# Designing a minibinder against a TusA family sulfurtransferase

The target is a sulfurtransferase TusA family protein from Caulobacteraceae.

Target sequence: MPENDTTIDARGHRCPVPTLKLRRALETHARVTLMADDPMAQIDVPHFCTQNGLVMDAQENHDSHWVFRVRRAVAHRN

Starting binder: SIKEIFKRLIKISPNAKKEFYYFLSTYEELKKMSKKERIELIEDFKDFMYDPMKKEFLPNLSDKEIKEILNEMLNELYKIVNQ

Predicted structure:
């Protein structure tokens, strides 16, 4: 199984655009790193992860932006 | 129109400002993009917005009425695509 990681630079965009970019990237990548500088992303990205059963491994504060590390959860449904 | 979408959202729920701001923010972001990027973002907006709209408007609106409002938003966004 190929593992696919990608980084999405969404700095300069207002919500919901960073979350929309994250959602699209997760369609084809198991792990996504998202950079955003809209403070609303601190609310929107965790909410999106919770609503969609995604795992947010990190929310990192940098001087001018935040970094979110998000991955799809391992499915255990039979 | 954008004004009619706003009037409609606020009439239905005074708390619908977030859904309008998401629509307006997306509208303004589309102006800055290429045509290909615009189409892709509008599709992403459609798929994303249905869940927040259900959370805000059910049970006051039916699922059909929610989809109609979303379609009005999409129609306004698509007007930008060929600009």
């Amino acid at each position: 199984m190929p593992e696919n990681d990608t980084t999405i630079d969404a700095r300069g965009h207002r919500c919901p655009v960073p979350t929309l970019k994250l959602r699209r990237a997760l369609e084809t990548h198991a792990r996504v790193t998202l950079m955003a500088d809209d403070p609303m992303a601190q609310i929107d990205v965790p909410h999106f992860c919770t609503q969609n059963g995604l795992v947010m491994d990190a929310q990192e504060n940098h001087d001018s932006h935040w970094v979110f590390r998000v991955r799809r959860a391992v499915a255990h449904r039979n | 129109s954008i004004k009619e979408i706003f009037k409609r959202l606020i009439k239905i729920s005074p708390n619908a400002k977030k859904e309008f701001y998401y629509f307006l923010s997306t509208y303004e972001e589309l102006k800055k993009m290429s045509k290909k990027e615009r189409i892709e973002l509008i599709e992403d907006f459609k798929d994303f917005m249905y869940d927040p709209m259900k959370k805000e408007f059910l049970p006051n609106l039916s699922d059909k009425e929610i989809k109609e409002i979303l379609n009005e938003m999409l129609n306004e966004l698509y007007k930008i695509v060929n600009q």

Every structure and effect described here comes from computer prediction, not measurement.

## Aromatic side chains and their neighbours

What does F48->L do in the binder's third helix? Predicted binding is greatly reduced. The phenylalanine lies against target P16, T19 and L20, and with leucine no reliable complex emerges. This largely nonpolar patch seems to favor a broad ring.

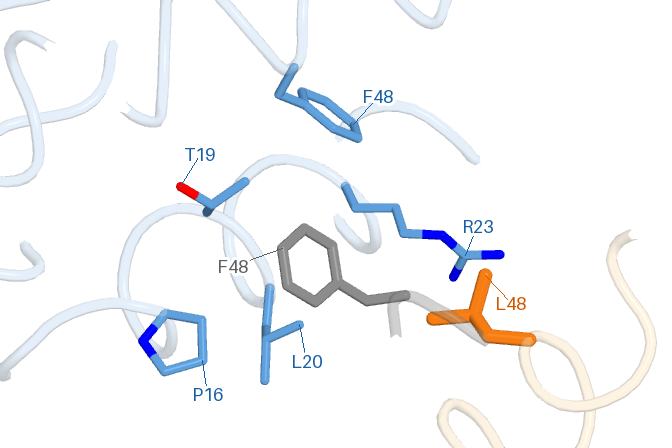
F48->L overlaid on the earlier pose near target P16, T19, L20, R23 and F48, with the old side chain gray, the new orange and the target blue. The close-ups each come from a single predicted structure, whose polar contacts are dashed; the text follows the consensus of the predictions, so the two can differ.

How about D44->Y, one turn away? This sharply reduces predicted binding. The binder's aspartate touches target L20 and forms a salt bridge with target R24. Tyrosine removes the charge and adds bulk, and either could explain why the binder no longer settles in place.

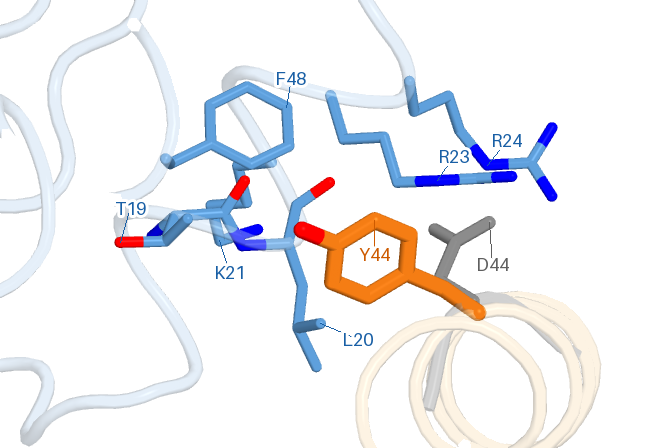
D44->Y overlaid on the earlier pose near target L20, R23 and R24.

What follows from Y22->N in the second helix? Predicted binding is much reduced, and the binder's placement becomes uncertain. Tyrosine rests on target P16 and D44 and hydrogen-bonds to the latter. Asparagine can form hydrogen bonds too, but probably lacks the reach and flat surface.

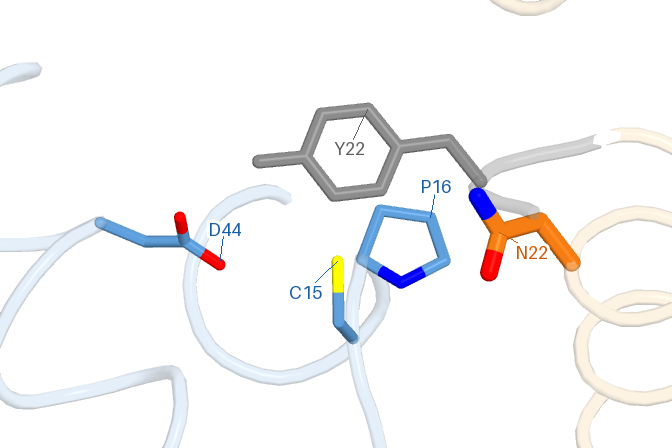
Y22->N beside target C15, P16 and D44.

And L41->I, in the third helix? Predicted binding is improved. Leucine presses against target V17 and L20, whereas isoleucine only grazes them. Elsewhere, binder M33 meets target V17, binder E37 pairs with target K21, and binder E56 hydrogen-bonds to target H47. The different branching may let the binder seat itself better. This design becomes the incumbent, the best so far, on which the next step builds.

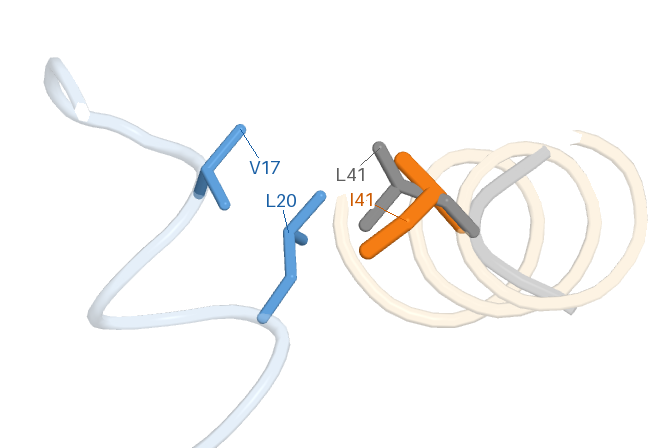
L41->I beside target V17 and L20.

## The second helix and the target's loop

What happens with S25->I + I41->L? Predicted binding is reduced. Serine's hydrogen bond to the backbone of target C15 gives way to isoleucine's contact with target R14. Restoring leucine brings back its packing on target V17 and L20, but the contacts gained with I41 disappear. Either change could be responsible, and I41 stays.

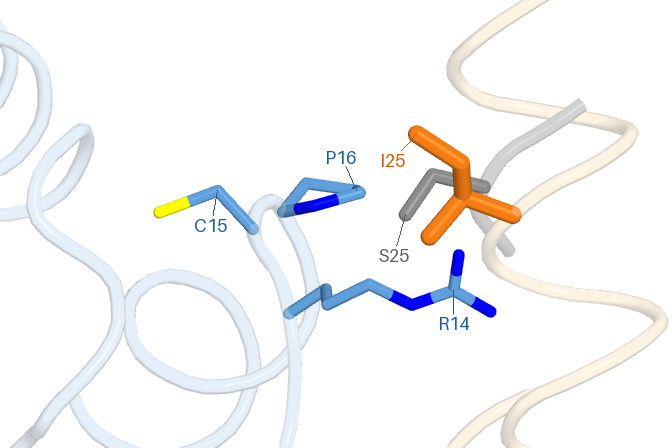
S25->I beside target R14, C15 and P16.

Where does Y22->K + I41->L lead? To a steep reduction in predicted binding, without a dependable arrangement of the chains. Lysine could in principle pair with target D44, but offers no ring to cover target P16. Since the starting design docks with L41, the lysine is the likelier cause.

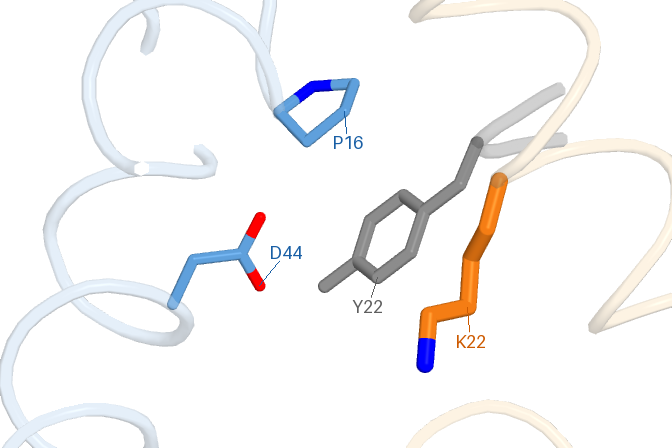
Y22->K overlaid on the earlier pose near target P16 and D44.

How does K18->E + S25->Q fare? The pair reduces predicted binding. Binder position 18 makes no lasting contact with either residue. Glutamine keeps the hydrogen bond to the backbone of target C15 and also touches target R14, so the contacts do not explain the decline.

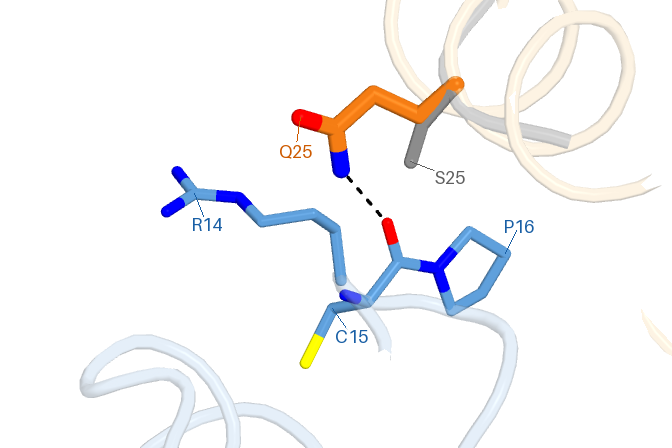
S25->Q beside target R14, C15 and P16.

What of E29->D, further along the same helix? Predicted binding is reduced here too. Aspartate keeps the hydrogen bond to target H13 and the packing on H13 and V17, but loses the bond to the target's R14 backbone. With the charge unchanged, the missing carbon probably costs it reach.

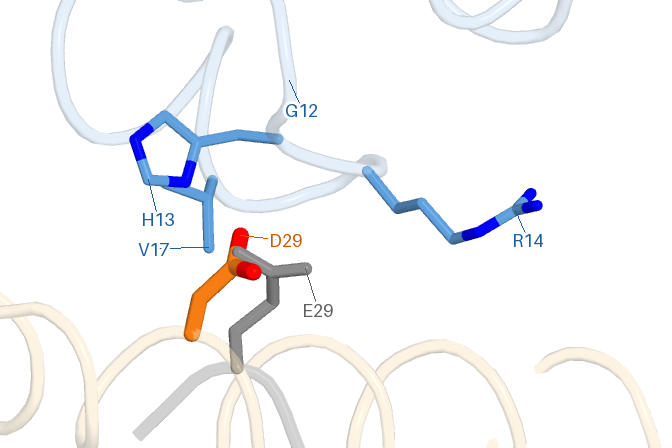
E29->D beside target G12, H13, R14 and V17.

## The third helix and the target's helical face

What does D44->F do to the binder? Predicted binding is heavily reduced, with no trustworthy docking. The aspartate touches target L20 and R24 and pairs with the arginine's charge. Phenylalanine fares like tyrosine, suggesting that a large uncharged ring fits poorly here, with or without a hydroxyl.

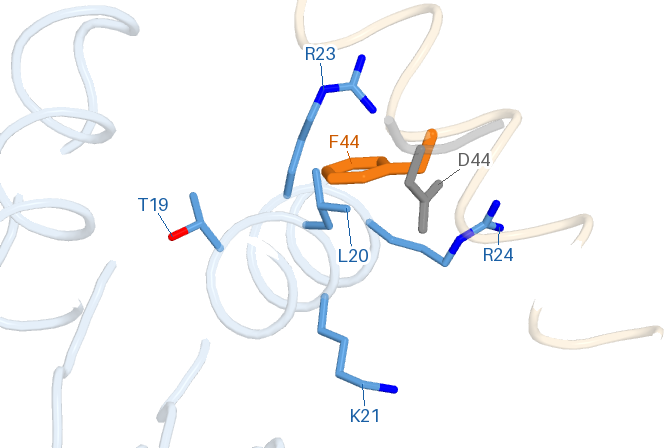
D44->F overlaid on the earlier pose near target L20, R23 and R24.

And P52->E? This step improves predicted binding. Proline has no persistent target contact, and glutamate only brushes target H47, which binder E56 now leaves. Binder K55 gains a hydrogen bond to the backbone of target Q51, and binder E29 gains contact with target R14. Replacing a proline may relax the helix, so the benefit could be indirect. E52 joins I41 in the incumbent.

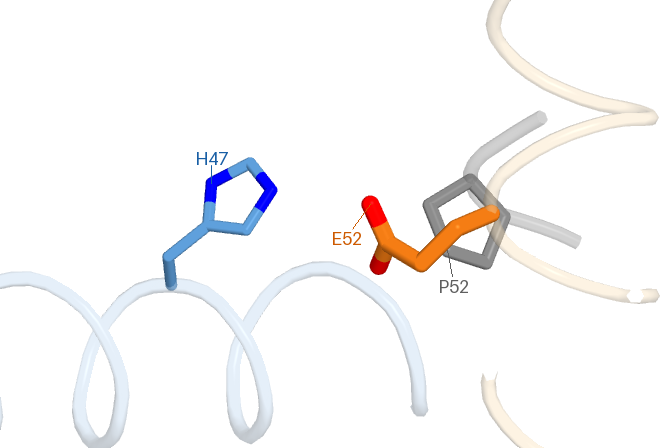
P52->E beside target H47.

What comes of E37->A + D51->P? Predicted binding is drastically reduced, and no clear pose remains. Alanine cannot keep binder E37's salt bridge to target K21. Binder D51 scarcely reaches target R23, but a proline there could distort the helix. This step cannot separate the two effects.

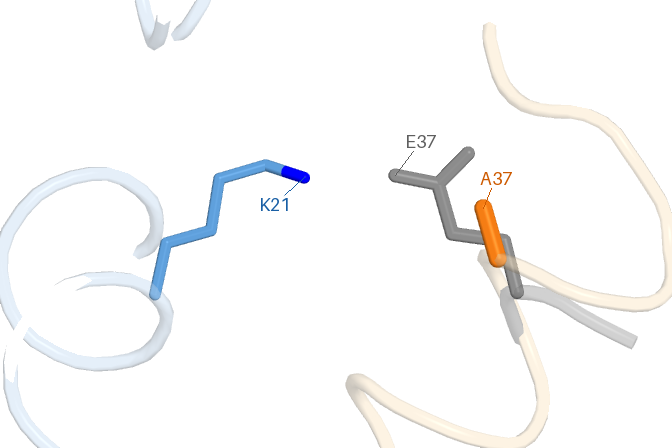
E37->A beside target K21.

How about D44->I + K55->Q? Predicted binding is reduced. Isoleucine touches target L20, R23 and R24 but gives up the salt bridge to R24. Glutamine hydrogen-bonds to target Q51, replacing lysine's backbone bond and packing there. The lost charge pair would fit all three replacements of binder D44, although K55->Q may contribute.

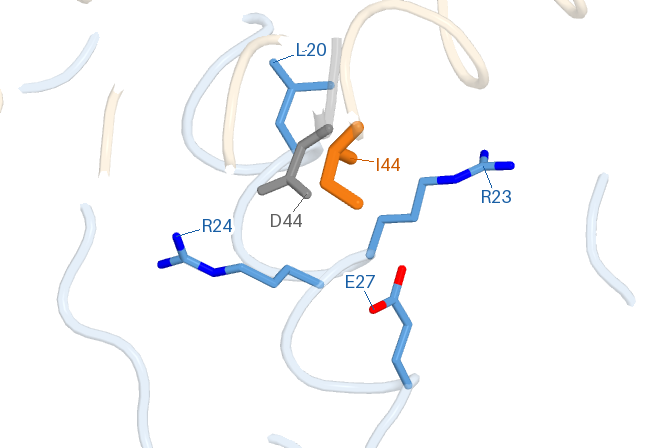
D44->I beside target L20, R23, R24 and E27.

## Across both helices and a binder loop

What is the effect of Y22->W + E40->Q? Together they improve predicted binding. Tryptophan keeps tyrosine's contacts with target P16 and D44, hydrogen bond included, and extends to target H47. Glutamine lies against target R24 as glutamate does, and binder D47 no longer sits near the like charge of target E27. The larger ring is a plausible cause, but neither change is tested alone. Both enter the incumbent.

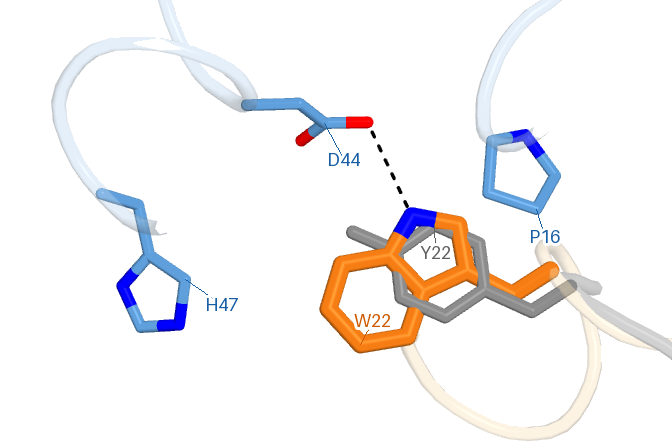
Y22->W beside target P16, D44 and H47.

What about S13->H, in a binder loop? Predicted binding is essentially unchanged. Neither serine nor histidine stays in touch with the target, which probably explains the indifference. The incumbent keeps serine.

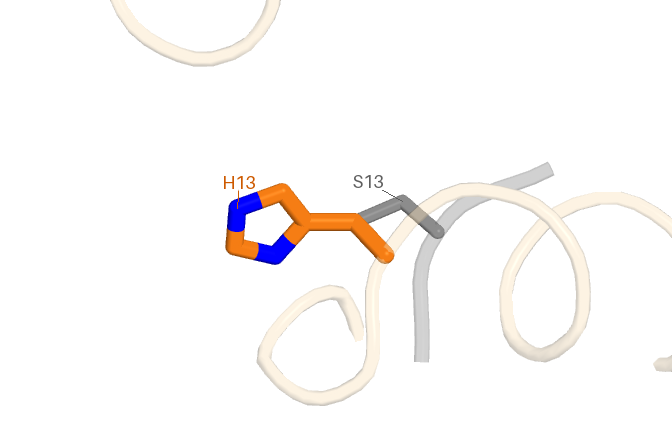
S13->H, with no target residue near enough to draw.

How does E29->D behave in this incumbent? Once again, predicted binding is reduced. Glutamate now packs against target R14 and forms a salt bridge with it; aspartate loses both while holding target H13 and V17. Binder W22, Q40 and K55 also shed some packing. Length again appears to matter.

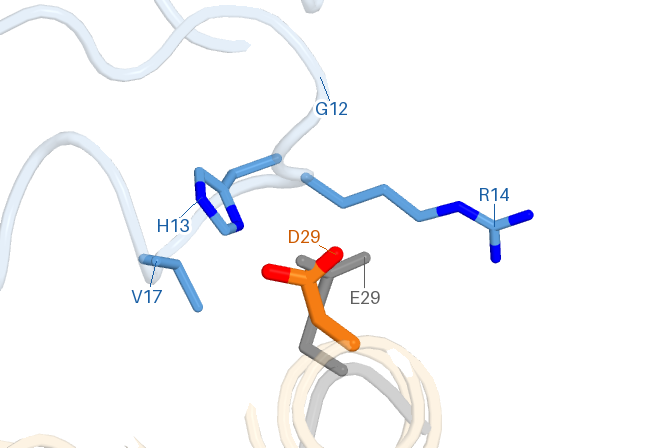
E29->D beside target G12, H13, R14 and V17.

And the binder's F48->L in this setting? Predicted binding is reduced, though the complex now holds together. Leucine still touches target T19, L20 and F48 but misses target P16 and R23. A new salt bridge from binder D47 to target R23 does not make up the difference. The stronger predicted interface may cushion the loss of the ring.

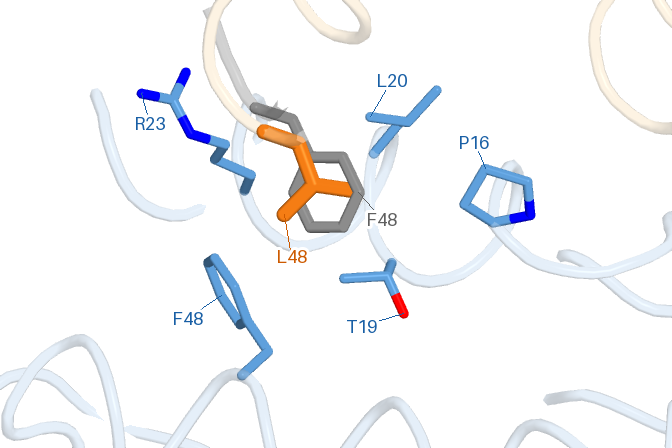
F48->L beside target P16, T19, L20, R23 and F48.

What does T26->Y do in the second helix? Predicted binding is severely reduced, and the binder finds no convincing position. Threonine only skims target P16, so there is little contact to lose. More likely, tyrosine is too large for the space.

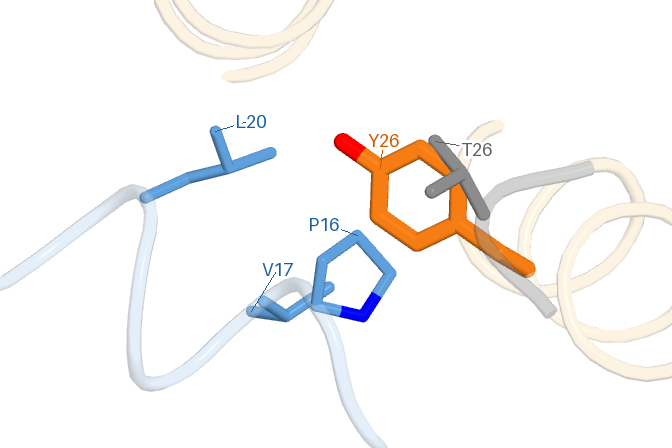
T26->Y beside target P16, V17 and L20.

## What this target wants from a binder

The best design carries Y22->W + E40->Q + L41->I + P52->E. Its predicted binding is greatly improved over the start, and its interface is modelled with confidence.

Final binder: SIKEIFKRLIKISPNAKKEFYWFLSTYEELKKMSKKERIQIIEDFKDFMYDEMKKEFLPNLSDKEIKEILNEMLNELYKIVNQ

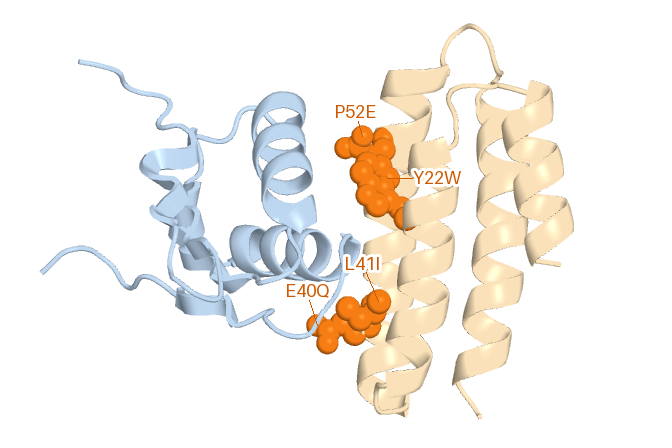
The final complex, with the target pale blue, the binder pale orange and side chains that differ from the start as orange spheres.

The predictions favor two aromatic anchors around target P16: tryptophan or tyrosine at binder position 22, and phenylalanine at 48. They also favor acids facing the target's basic residues, with the full length of binder E29 reaching R14 and binder D44 pairing with R24. Binder E37 pairs with target K21, though its contribution is not isolated.

In support, isoleucine is preferred to leucine at binder position 41, and glutamate to proline at 52, where it ends up hydrogen-bonded to target H47. Binder M33 covers target V17 and Q40 rests on target R24, while S25 and K55 bond to the target backbone at C15 and Q51.

The predictions argue against losing either ring, shortening binder E29, or placing an aromatic side chain at binder position 26 or 44. Larger residues at 25 and proline at 51 also warrant caution, although each is tried only alongside another change.